Mutations in a minibinder against a VapC family toxin

The target is a type II toxin-antitoxin system VapC family toxin from the TACK group.

Target sequence: MKNSEKKMNRRIYDTRFLVEAIYSENSDFQKKAEAEKKNREKYVSVLALHELYRLTLSREGRETAKLRISLLKQTFKVVPVDEKVAELSAELRQKYQLSMGDSMIAATASILNAVCISDDPHFQQIKEIKTSWIN

Starting binder sequence: SRRIAVRRLVRDMIEFFEKALEEIAASPDPDSEENRRSTVTMRSLIRELRSLDPDDTAALRRLIREVLAFAQ

Computed backbone of the complex, before any changes:
Amino acid sequence: MKNSEKKMNRRIYDTRFLVEAIYSENSDFQKKAEAEKKNREKYVSVLALHELYRLTLSREGRETAKLRISLLKQTFKVVPVDEKVAELSAELRQKYQLSMGDSMIAATASILNAVCISDDPHFQQIKEIKTSWIN
Amino acid sequence: SRRIAVRRLVRDMIEFFEKALEEIAASPDPDSEENRRSTVTMRSLIRELRSLDPDDTAALRRLIREVLAFAQ
């Protein structure tokens, strides 16, 4: 079904991916990250936005940090933590003994039917989501 | 490193304007007064970004403020 195929093209990214895309000197990672940005519906949690802004605010100042968030929104759709995400994340946190951050990301991925792009093994046990990495 | 991050930011700012210019060119009304004014300003900012010394912190901060005004 076309709606199912569209939803399987969705990707949600954790904070580490965003930070490495900006600051990593690893050219192999940068090449793969640039390729990953194309031809997908790309999502990030507002929690990842918070962590990225906090880090860039500290390193580069308010004006640069605000610009980086504006540019992020050009590429990624920012997903808020609404009541539905909050409730599902609490269930997943209890079921899999996750951190609050991981549970929020997993809940968001499940609700969106998006593949979670992370190399964190905590996501691999979660039956409600698909996980992949940029290798 | 900071220098690499700045070069990537400058590249991203240029790409932001280049995409906006392509959208204007493909619009139903590319020569409207508003679109002509925006085109002139964006092209000027692209030229400044391309010539920017990444170590010129004052120039970088000024250009970031200019891009923010468009991105808001």
């Amino acid at each position: 079904m076309k709606n199912s195929e569209k939803k399987m093209n969705r990707r949600i990214y954790d904070t580490r991916f965003l930070v490495e895309a900006i600051y990593s000197e690893n050219s192999d990672f940068q090449k793969k990250a640039e390729a990953e940005k194309k031809n997908r519906e790309k999502y990030v949690s507002v929690l990842a936005l918070h962590e990225l802004y906090r880090l860039t605010l500290s390193r580069e100042g308010r004006e640069t940090a605000k610009l980086r968030i504006s540019l992020l929104k050009q590429t990624f759709k920012v997903v808020p933590v609404d009541e539905k995400v909050a409730e599902l994340s609490a269930e997943l946190r209890q079921k899999y003994q996750l951190s609050m951050g991981d549970s929020m990301i997993a809940a968001t991925a499940s609700i969106l039917n998006a593949v979670c792009i992370s190399d964190d093994p905590h996501f691999q046990q979660i039956k409600e989501i698909k996980t992949s990495w940029i290798n | 490193s900071r220098r690499i991050a700045v070069r990537r930011l400058v590249r991203d700012m240029i790409e932001f304007f280049e995409k906006a210019l392509e959208e204007i060119a493909a619009s139903p009304d590319p020569d409207s007064e508003e679109n002509r004014r925006s085109t002139v300003t964006m092209r000027s900012l692209i030229r400044e970004l391309r010539s920017l010394d990444p170590d010129d912190t004052a120039a970088l901060r000024r250009l970031i403020r200019e891009v923010l005004a468009f991105a808001q």

Every structure and every effect on binding described here is a computer prediction, not a measurement.

What does L60F, in helix 3 of the starting binder, do?

Result: The predicted effect is negative. Binder Leu60 has no lasting contact with the target, and the larger Phe60 only grazes target Thr64, so the contacts do not explain the decline. The starting binder remains the parent, the design on which the next mutation is made.

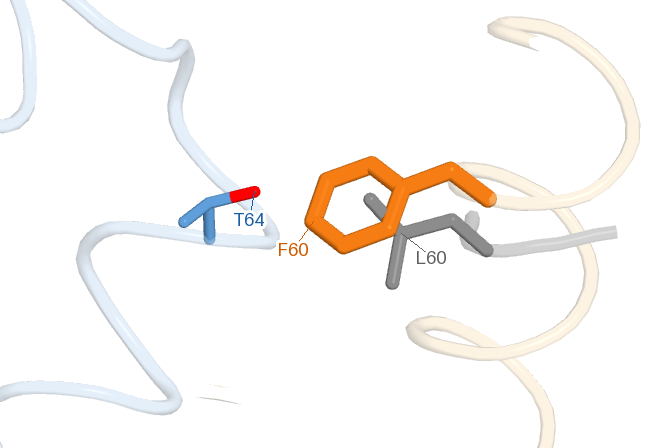
L60F beside target Thr64, with the old side chain in gray, the new one in orange and target residues in blue. Each close-up shows one of several predicted models, with close polar atoms joined by dashes; the text follows the consensus of the predictions, so the two can differ.

How does L9F, in helix 1, compare with the parent?

Result: It is far inferior by the score. Binder Leu9 rests against target Leu67 and Arg68, whereas the Phe9 design cannot be placed reliably on the target. A rigid aromatic ring may be too bulky for the space that leucine fills.

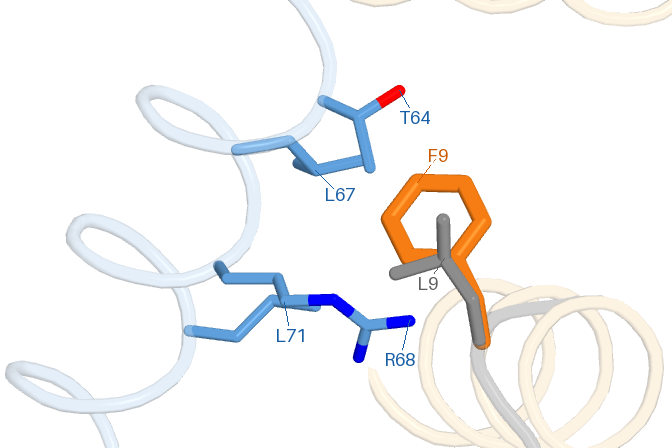
L9F overlaid on the parent's pose, with target Thr64, Leu67, Arg68 and Leu71.

What happens when L68Q puts a polar side chain in helix 3?

Result: The design is superior by the score and becomes the parent. Binder Leu68 lies against target Glu63, Lys66 and Leu67. Gln68 instead forms hydrogen bonds with target Ser70 and the backbone of target Leu67. Its amide probably suits this spot because it can pair with polar groups that leucine cannot satisfy.

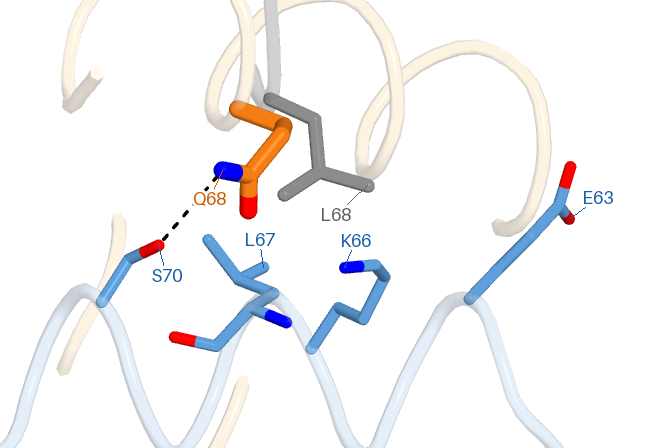
L68Q with target Glu63, Lys66, Leu67 and Ser70.

How does glutamine fare in helix 1, as F16Q?

Result: The predicted effect is strongly negative. In the parent, binder Phe16 sits against target Leu71 and Gln74; with Gln16, no dependable arrangement of the complex emerges. The likely cost is the broad nonpolar face that covers the target leucine, which an amide cannot supply.

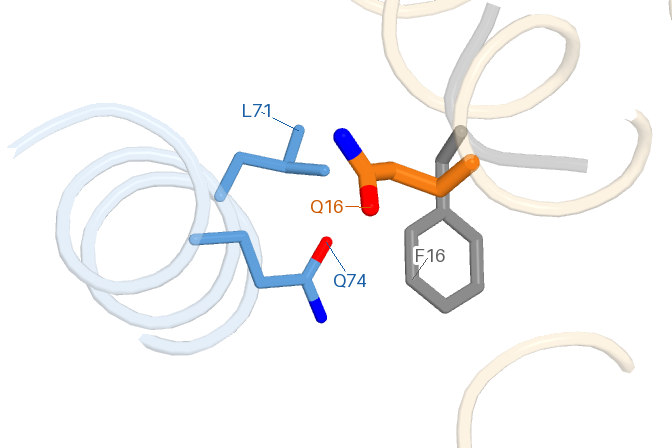
F16Q with target Leu71 and Gln74.

What follows from I64D, which adds a negative charge to helix 3?

Result: This design is inferior by the score. Binder Ile64 nestles against target Glu63, Thr64 and Leu67. With Asp64 the binder shifts, and the new residue meets target Lys66 and Leu67 and hydrogen-bonds to Ser70. Helix 1 gives up contacts with target Tyr23 and Glu25 while picking up others with Glu60, Thr64 and Arg68. A carboxylate is plausibly a poor match for a site between a leucine and a glutamate, and the new contacts do not appear to compensate.

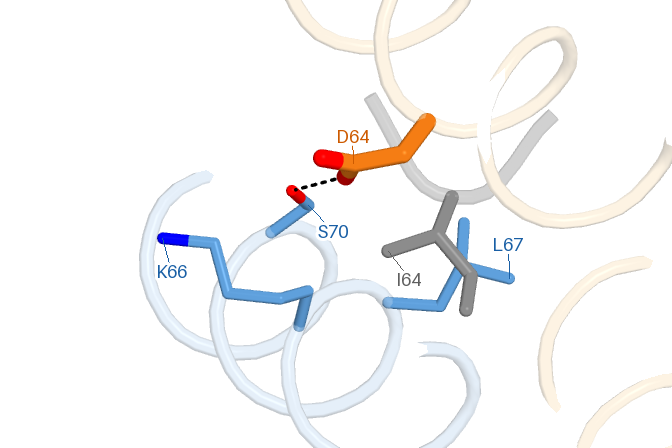
I64D with the parent overlaid on the new pose, showing target Lys66, Leu67 and Ser70.

What is the effect of changing two helix 1 neighbors with R8A + L9M?

Result: The pair is far inferior by the score. In the parent, binder Arg8 hydrogen-bonds to the backbone of target Ile22 and Ser24 and leans on Ile22 and Gln30, while binder Leu9 meets target Leu67 and Arg68. The mutant's position on the target is uncertain. Alanine cannot reproduce the arginine's hydrogen bonds, but this design does not separate that loss from the effect of methionine.

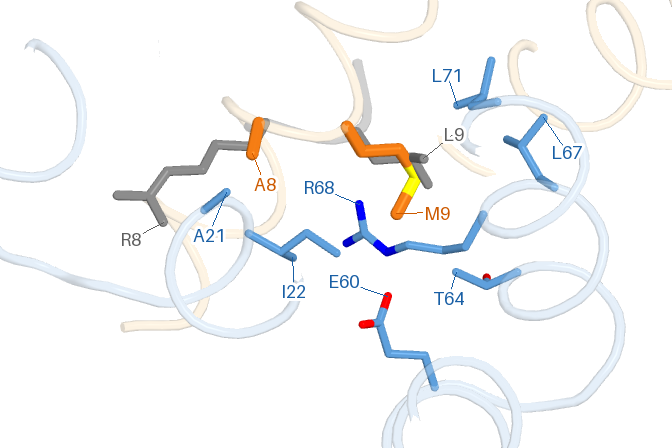
R8A + L9M with target Ala21, Ile22, Glu60, Thr64, Leu67, Arg68 and Leu71.

Where does R11L + F16W stand against the parent?

Result: Its predicted effect is negative. Binder Arg11, in helix 1, forms a salt bridge with target Glu34, though it lies near the like charge of target Lys37. Leu11 keeps no regular contact. Trp16 preserves the packing of Phe16 against target Leu71 and Gln74 and adds a hydrogen bond to Gln74.

Elsewhere, binder Arg8 takes up a salt bridge with Glu34 and loses its hydrogen bonds to the target backbone, and binder Ser1 lets go of target Glu25. That rearrangement may outweigh the gains, although neither mutation can be blamed alone.

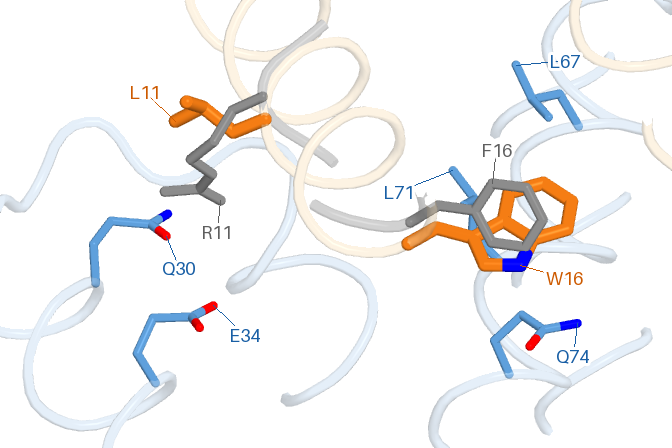
R11L + F16W with target Gln30, Glu34, Leu67, Leu71 and Gln74.

What does I4M do near the start of helix 1?

Result: By the score, it is inferior to the parent. Binder Ile4 lies against target Glu25, but Met4 finds no steady partner. A branched, fairly rigid side chain may hold this contact more readily than a flexible one.

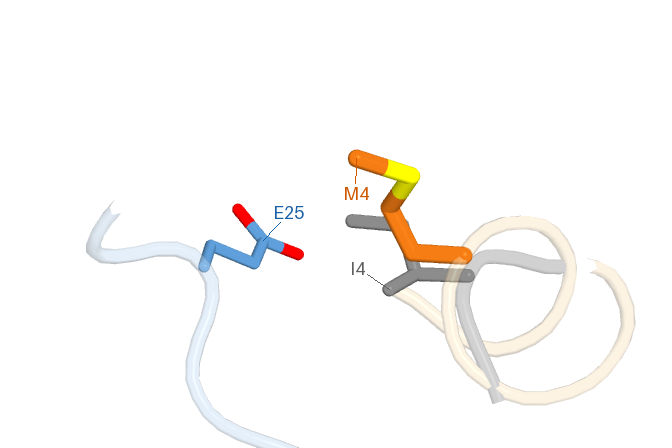
I4M with target Glu25.

How does the binder respond to R11Q alone?

Result: The predicted effect is negative. Neutral Gln11 loses the salt bridge that binder Arg11 makes with target Glu34 and gains no lasting contact in return. As in the Leu11 design, binder Ser1 loses its hydrogen bond to target Glu25, and binder Arg8 those to the backbone of target Ile22 and Ser24. This suggests that Arg11 helps keep the beginning of helix 1 in place.

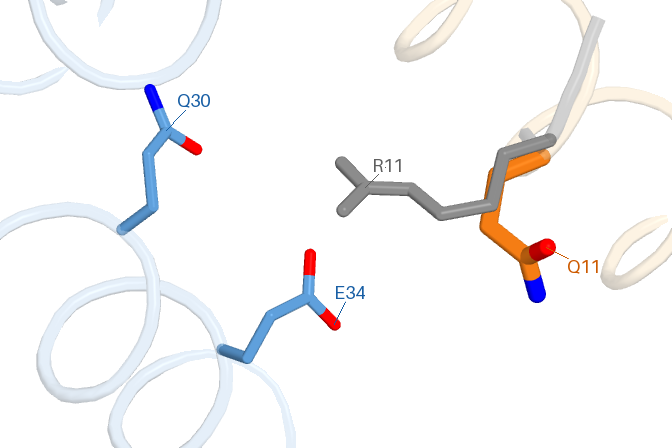
R11Q with target Gln30 and Glu34.

What comes of enlarging a helix 1 side chain with A5V?

Result: The predicted effect is positive, and this design is the new parent. Binder Ala5 touches target Tyr23 and makes a backbone hydrogen bond to target Arg68; Val5 keeps only the Tyr23 contact. Binder Leu9 also eases away from target Leu67 and Arg68, and binder Gln68 loses its bond to the Leu67 backbone. Valine may cover the tyrosine more fully, but the contacts alone do not account for the gain.

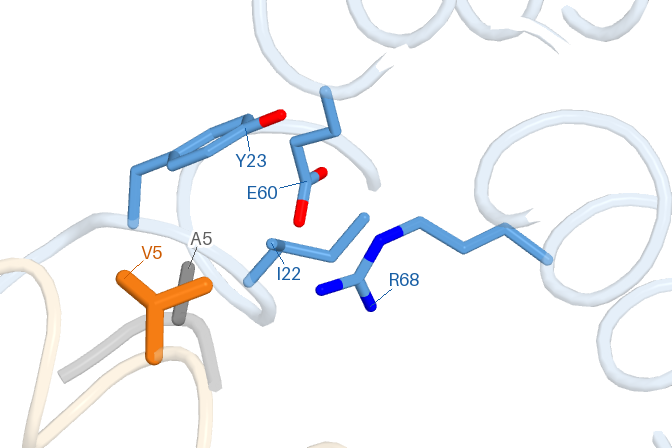
A5V with target Ile22, Tyr23, Glu60 and Arg68.

What about V5I, one carbon larger at the same position?

Result: The design is about level with the parent by the score, so Val5 stays. Either side chain rests on target Tyr23, and the extra carbon seems to be tolerated without adding anything useful.

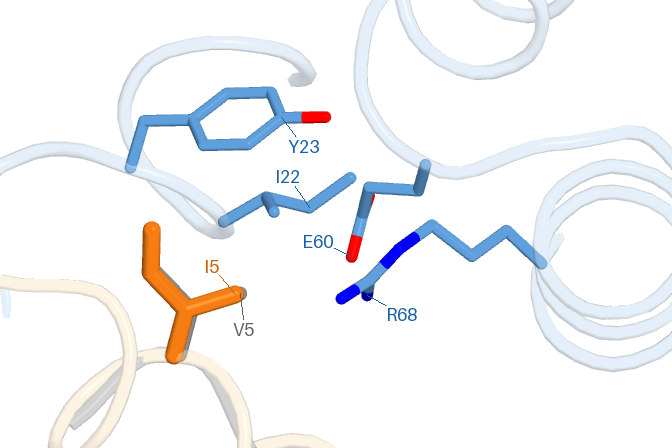
V5I with target Ile22, Tyr23, Glu60 and Arg68.

How does R65K, an exchange of positive residues in helix 3, turn out?

Result: It is inferior by the score. Binder Arg65 forms a salt bridge with target Glu63, whereas Lys65 merely lies against that residue. The bridge from binder Arg61 to Glu63 disappears too. Arginine's longer reach and broad guanidinium group probably provide a geometry that charge alone does not.

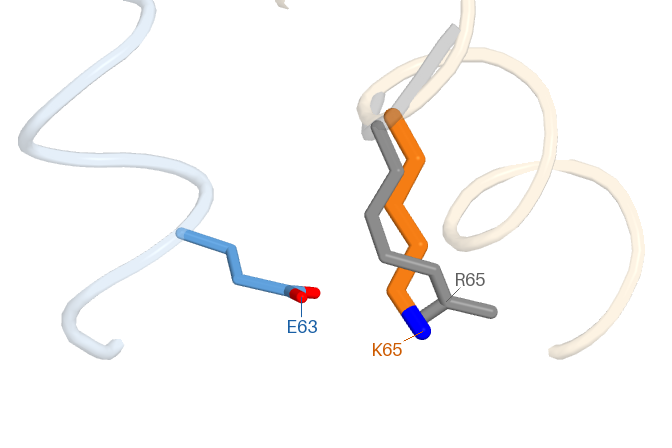
R65K with target Glu63.

What does the same exchange do in helix 1, as R8K?

Result: The predicted effect is large and negative. Binder Arg8 hydrogen-bonds to the backbone of target Ile22 and Ser24 and lies along Gln30, while Lys8 only rests on Ile22. The salt bridges from binder Arg11 to target Glu34 and from binder Glu15 to target Lys37 also vanish. Lysine's compact amino group apparently cannot span the backbone sites that a guanidinium group reaches.

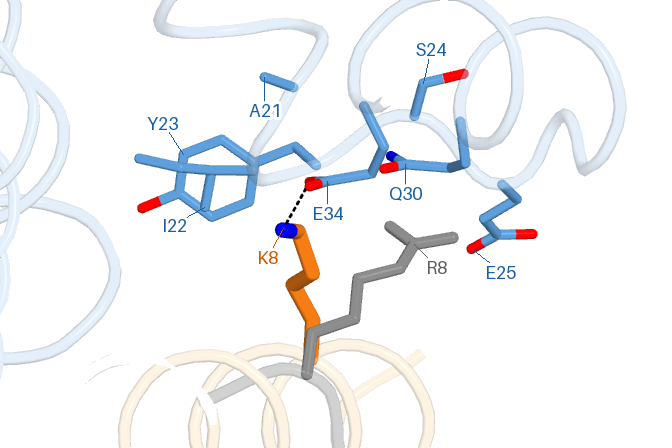
R8K with nearby target residues, including Ile22, Ser24, Gln30 and Glu34.

And if R8V puts a short nonpolar side chain there?

Result: The design is far inferior by the score. Binder Val8 touches target Ile22, but its side chain cannot donate hydrogen bonds, and binder Glu15 loses its bridge to target Lys37. New contacts, including a hydrogen bond from binder Arg11 to target Gln30, do not make up the difference. Lysine and valine together point to arginine's bonds with the target backbone as the feature that matters.

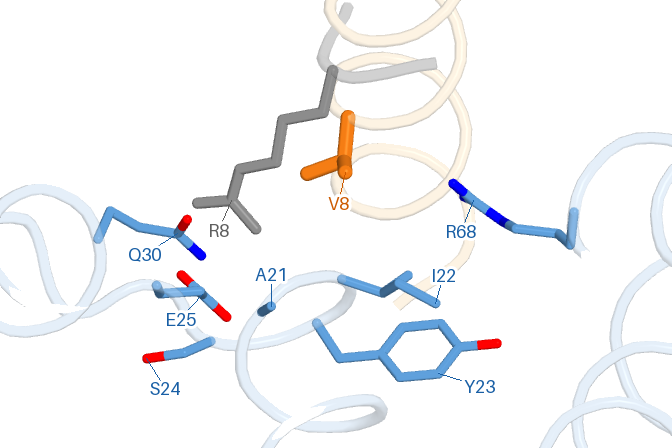
R8V with nearby target residues, including Ile22, Ser24, Gln30 and Arg68.

How does R11K + Q68M, with a mutation in each of helices 1 and 3, compare?

Result: The combined predicted effect is negative. Binder Lys11 keeps the salt bridge to target Glu34. Binder Met68 settles against target Lys66 and Leu67 but lacks the hydrogen bond that Gln68 makes to Ser70. Losing that bond is a plausible cause, in line with L68Q, though a contribution from Lys11 cannot be excluded.

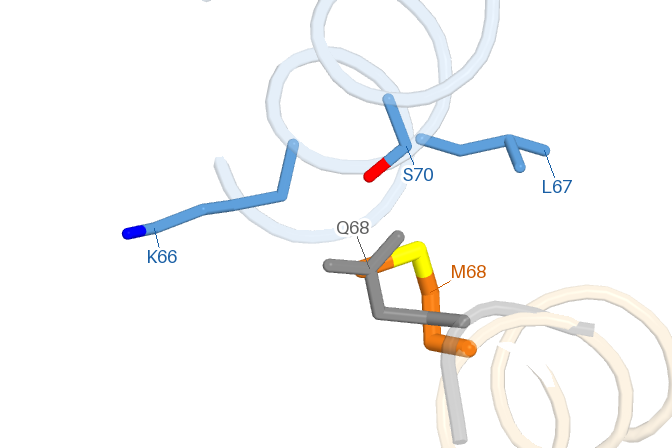
Q68M with target Lys66, Leu67 and Ser70.

What does R36A + A59V, in helices 2 and 3 respectively, do?

Result: The design is superior by the score and takes over as parent. Neither binder position has a persistent target contact before or after, although binder Ala71 gains a backbone hydrogen bond to target Gln74. A subtle adjustment of the helical bundle is possible, but the mutated residues' contacts offer no explanation, and the credit cannot be given to either one.

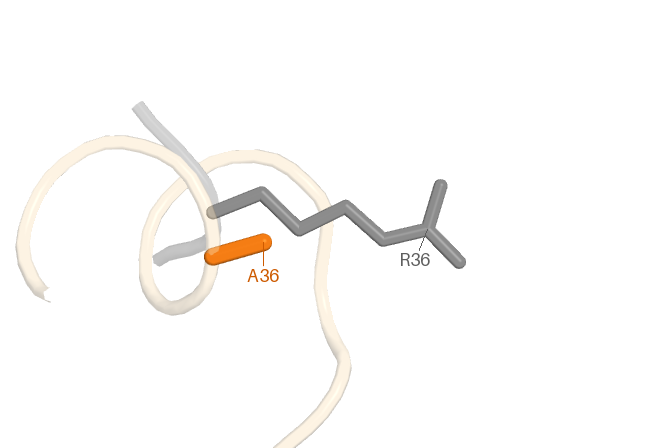
R36A, with no target residue near enough to be drawn.

What happens when L9A shortens a helix 1 side chain?

Result: The predicted effect is strongly negative. In this parent, binder Leu9 only brushes target Thr64, Leu67, Arg68 and Leu71, yet the Ala9 design has no trustworthy placement on the target. Since phenylalanine also fares badly, the position seems to need a side chain of about leucine's size and shape, perhaps to support the binder's own fold as well as the interface.

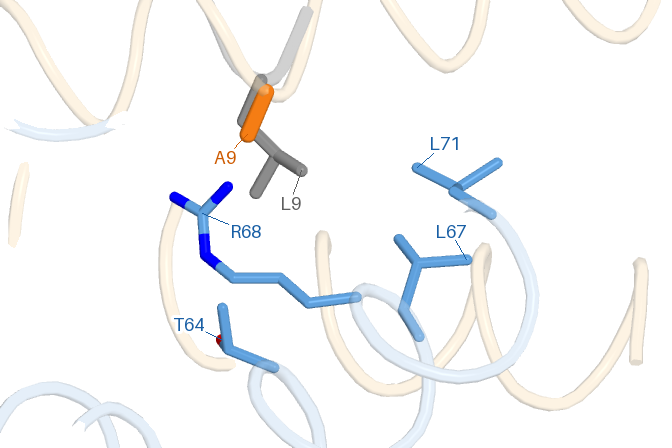
L9A overlaid on the parent's pose, with target Thr64, Leu67, Arg68 and Leu71.

How does M13K, one turn further along helix 1, fare?

Result: By the score, it is far inferior. Binder Met13 presses against target Leu67, and with Lys13 the way the proteins fit together is left unresolved. The two side chains are similar in length, so the likely problem is a charge placed against a nonpolar patch.

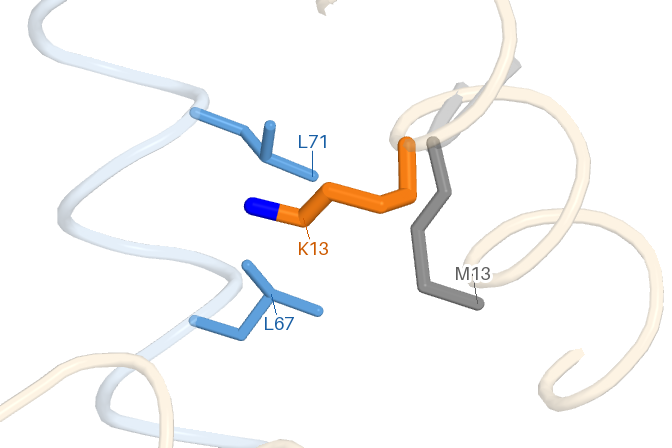
M13K overlaid on the parent's pose, with target Leu67 and Leu71.

What is the effect of I4A?

Result: The predicted effect is negative, and the parent is kept. Binder Ala4 scarcely reaches target Glu25, against which Ile4 sits. Binder Ala71 also loses its hydrogen bond to target Gln74, and binder Asp12 comes near the like charge of target Glu34. With both alanine and methionine falling short, isoleucine's combination of bulk and branching appears to suit this site.

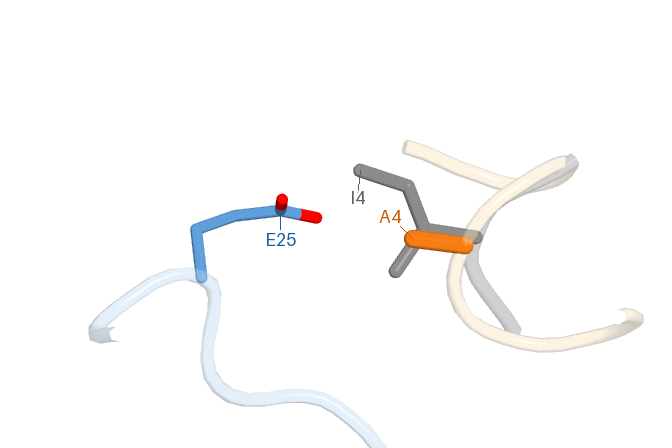
I4A with target Glu25.

The best design overall carries A5V + R36A + A59V + L68Q. It is far superior to the starting binder by the score, and its interface is predicted with confidence.

Final binder sequence: SRRIVVRRLVRDMIEFFEKALEEIAASPDPDSEENARSTVTMRSLIRELRSLDPDDTAVLRRLIREVQAFAQ

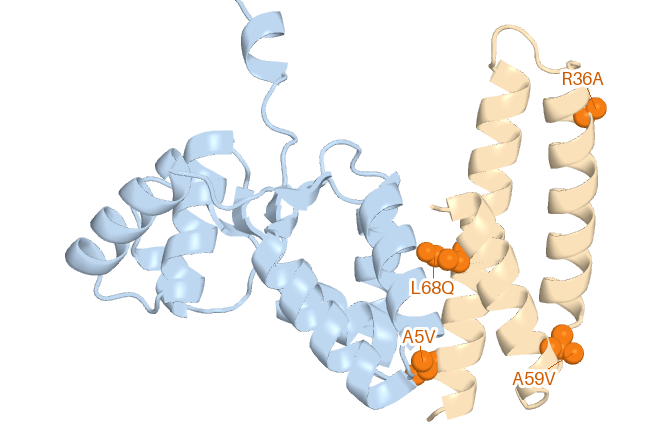
The whole final complex, with the target in pale blue, the binder in pale orange and the side chains that differ from the start as orange spheres.

Against this target, the predictions favor a nonpolar center formed by binder helices 1 and 3 around target Leu67 and Leu71. On the binder, that means leucine at position 9, with Met13, Phe16, Ile64 and Val67 covering the target's leucines. Near the start of helix 1, branched side chains are preferred: isoleucine at 4 against target Glu25, and valine or isoleucine at 5 against target Tyr23.

Around that center, the predictions favor specific polar partners. Binder position 8 calls for arginine to reach the backbone of target Ile22 and Ser24, position 11 for a positive residue facing target Glu34, position 65 for arginine facing target Glu63, and position 68 for glutamine beside target Ser70. In the final model, binder Asp12 and Glu15 also pair with target Lys37, and binder Arg61 with target Glu63.

The changes to avoid, by these predictions, are lysine at binder position 13, aspartate at 64, glutamine at 16, a much larger or smaller residue at 9, alanine or methionine at 4, and loss of the charge at 11. Lysine is not predicted to stand in for arginine at 8 or 65, even though it keeps the charge.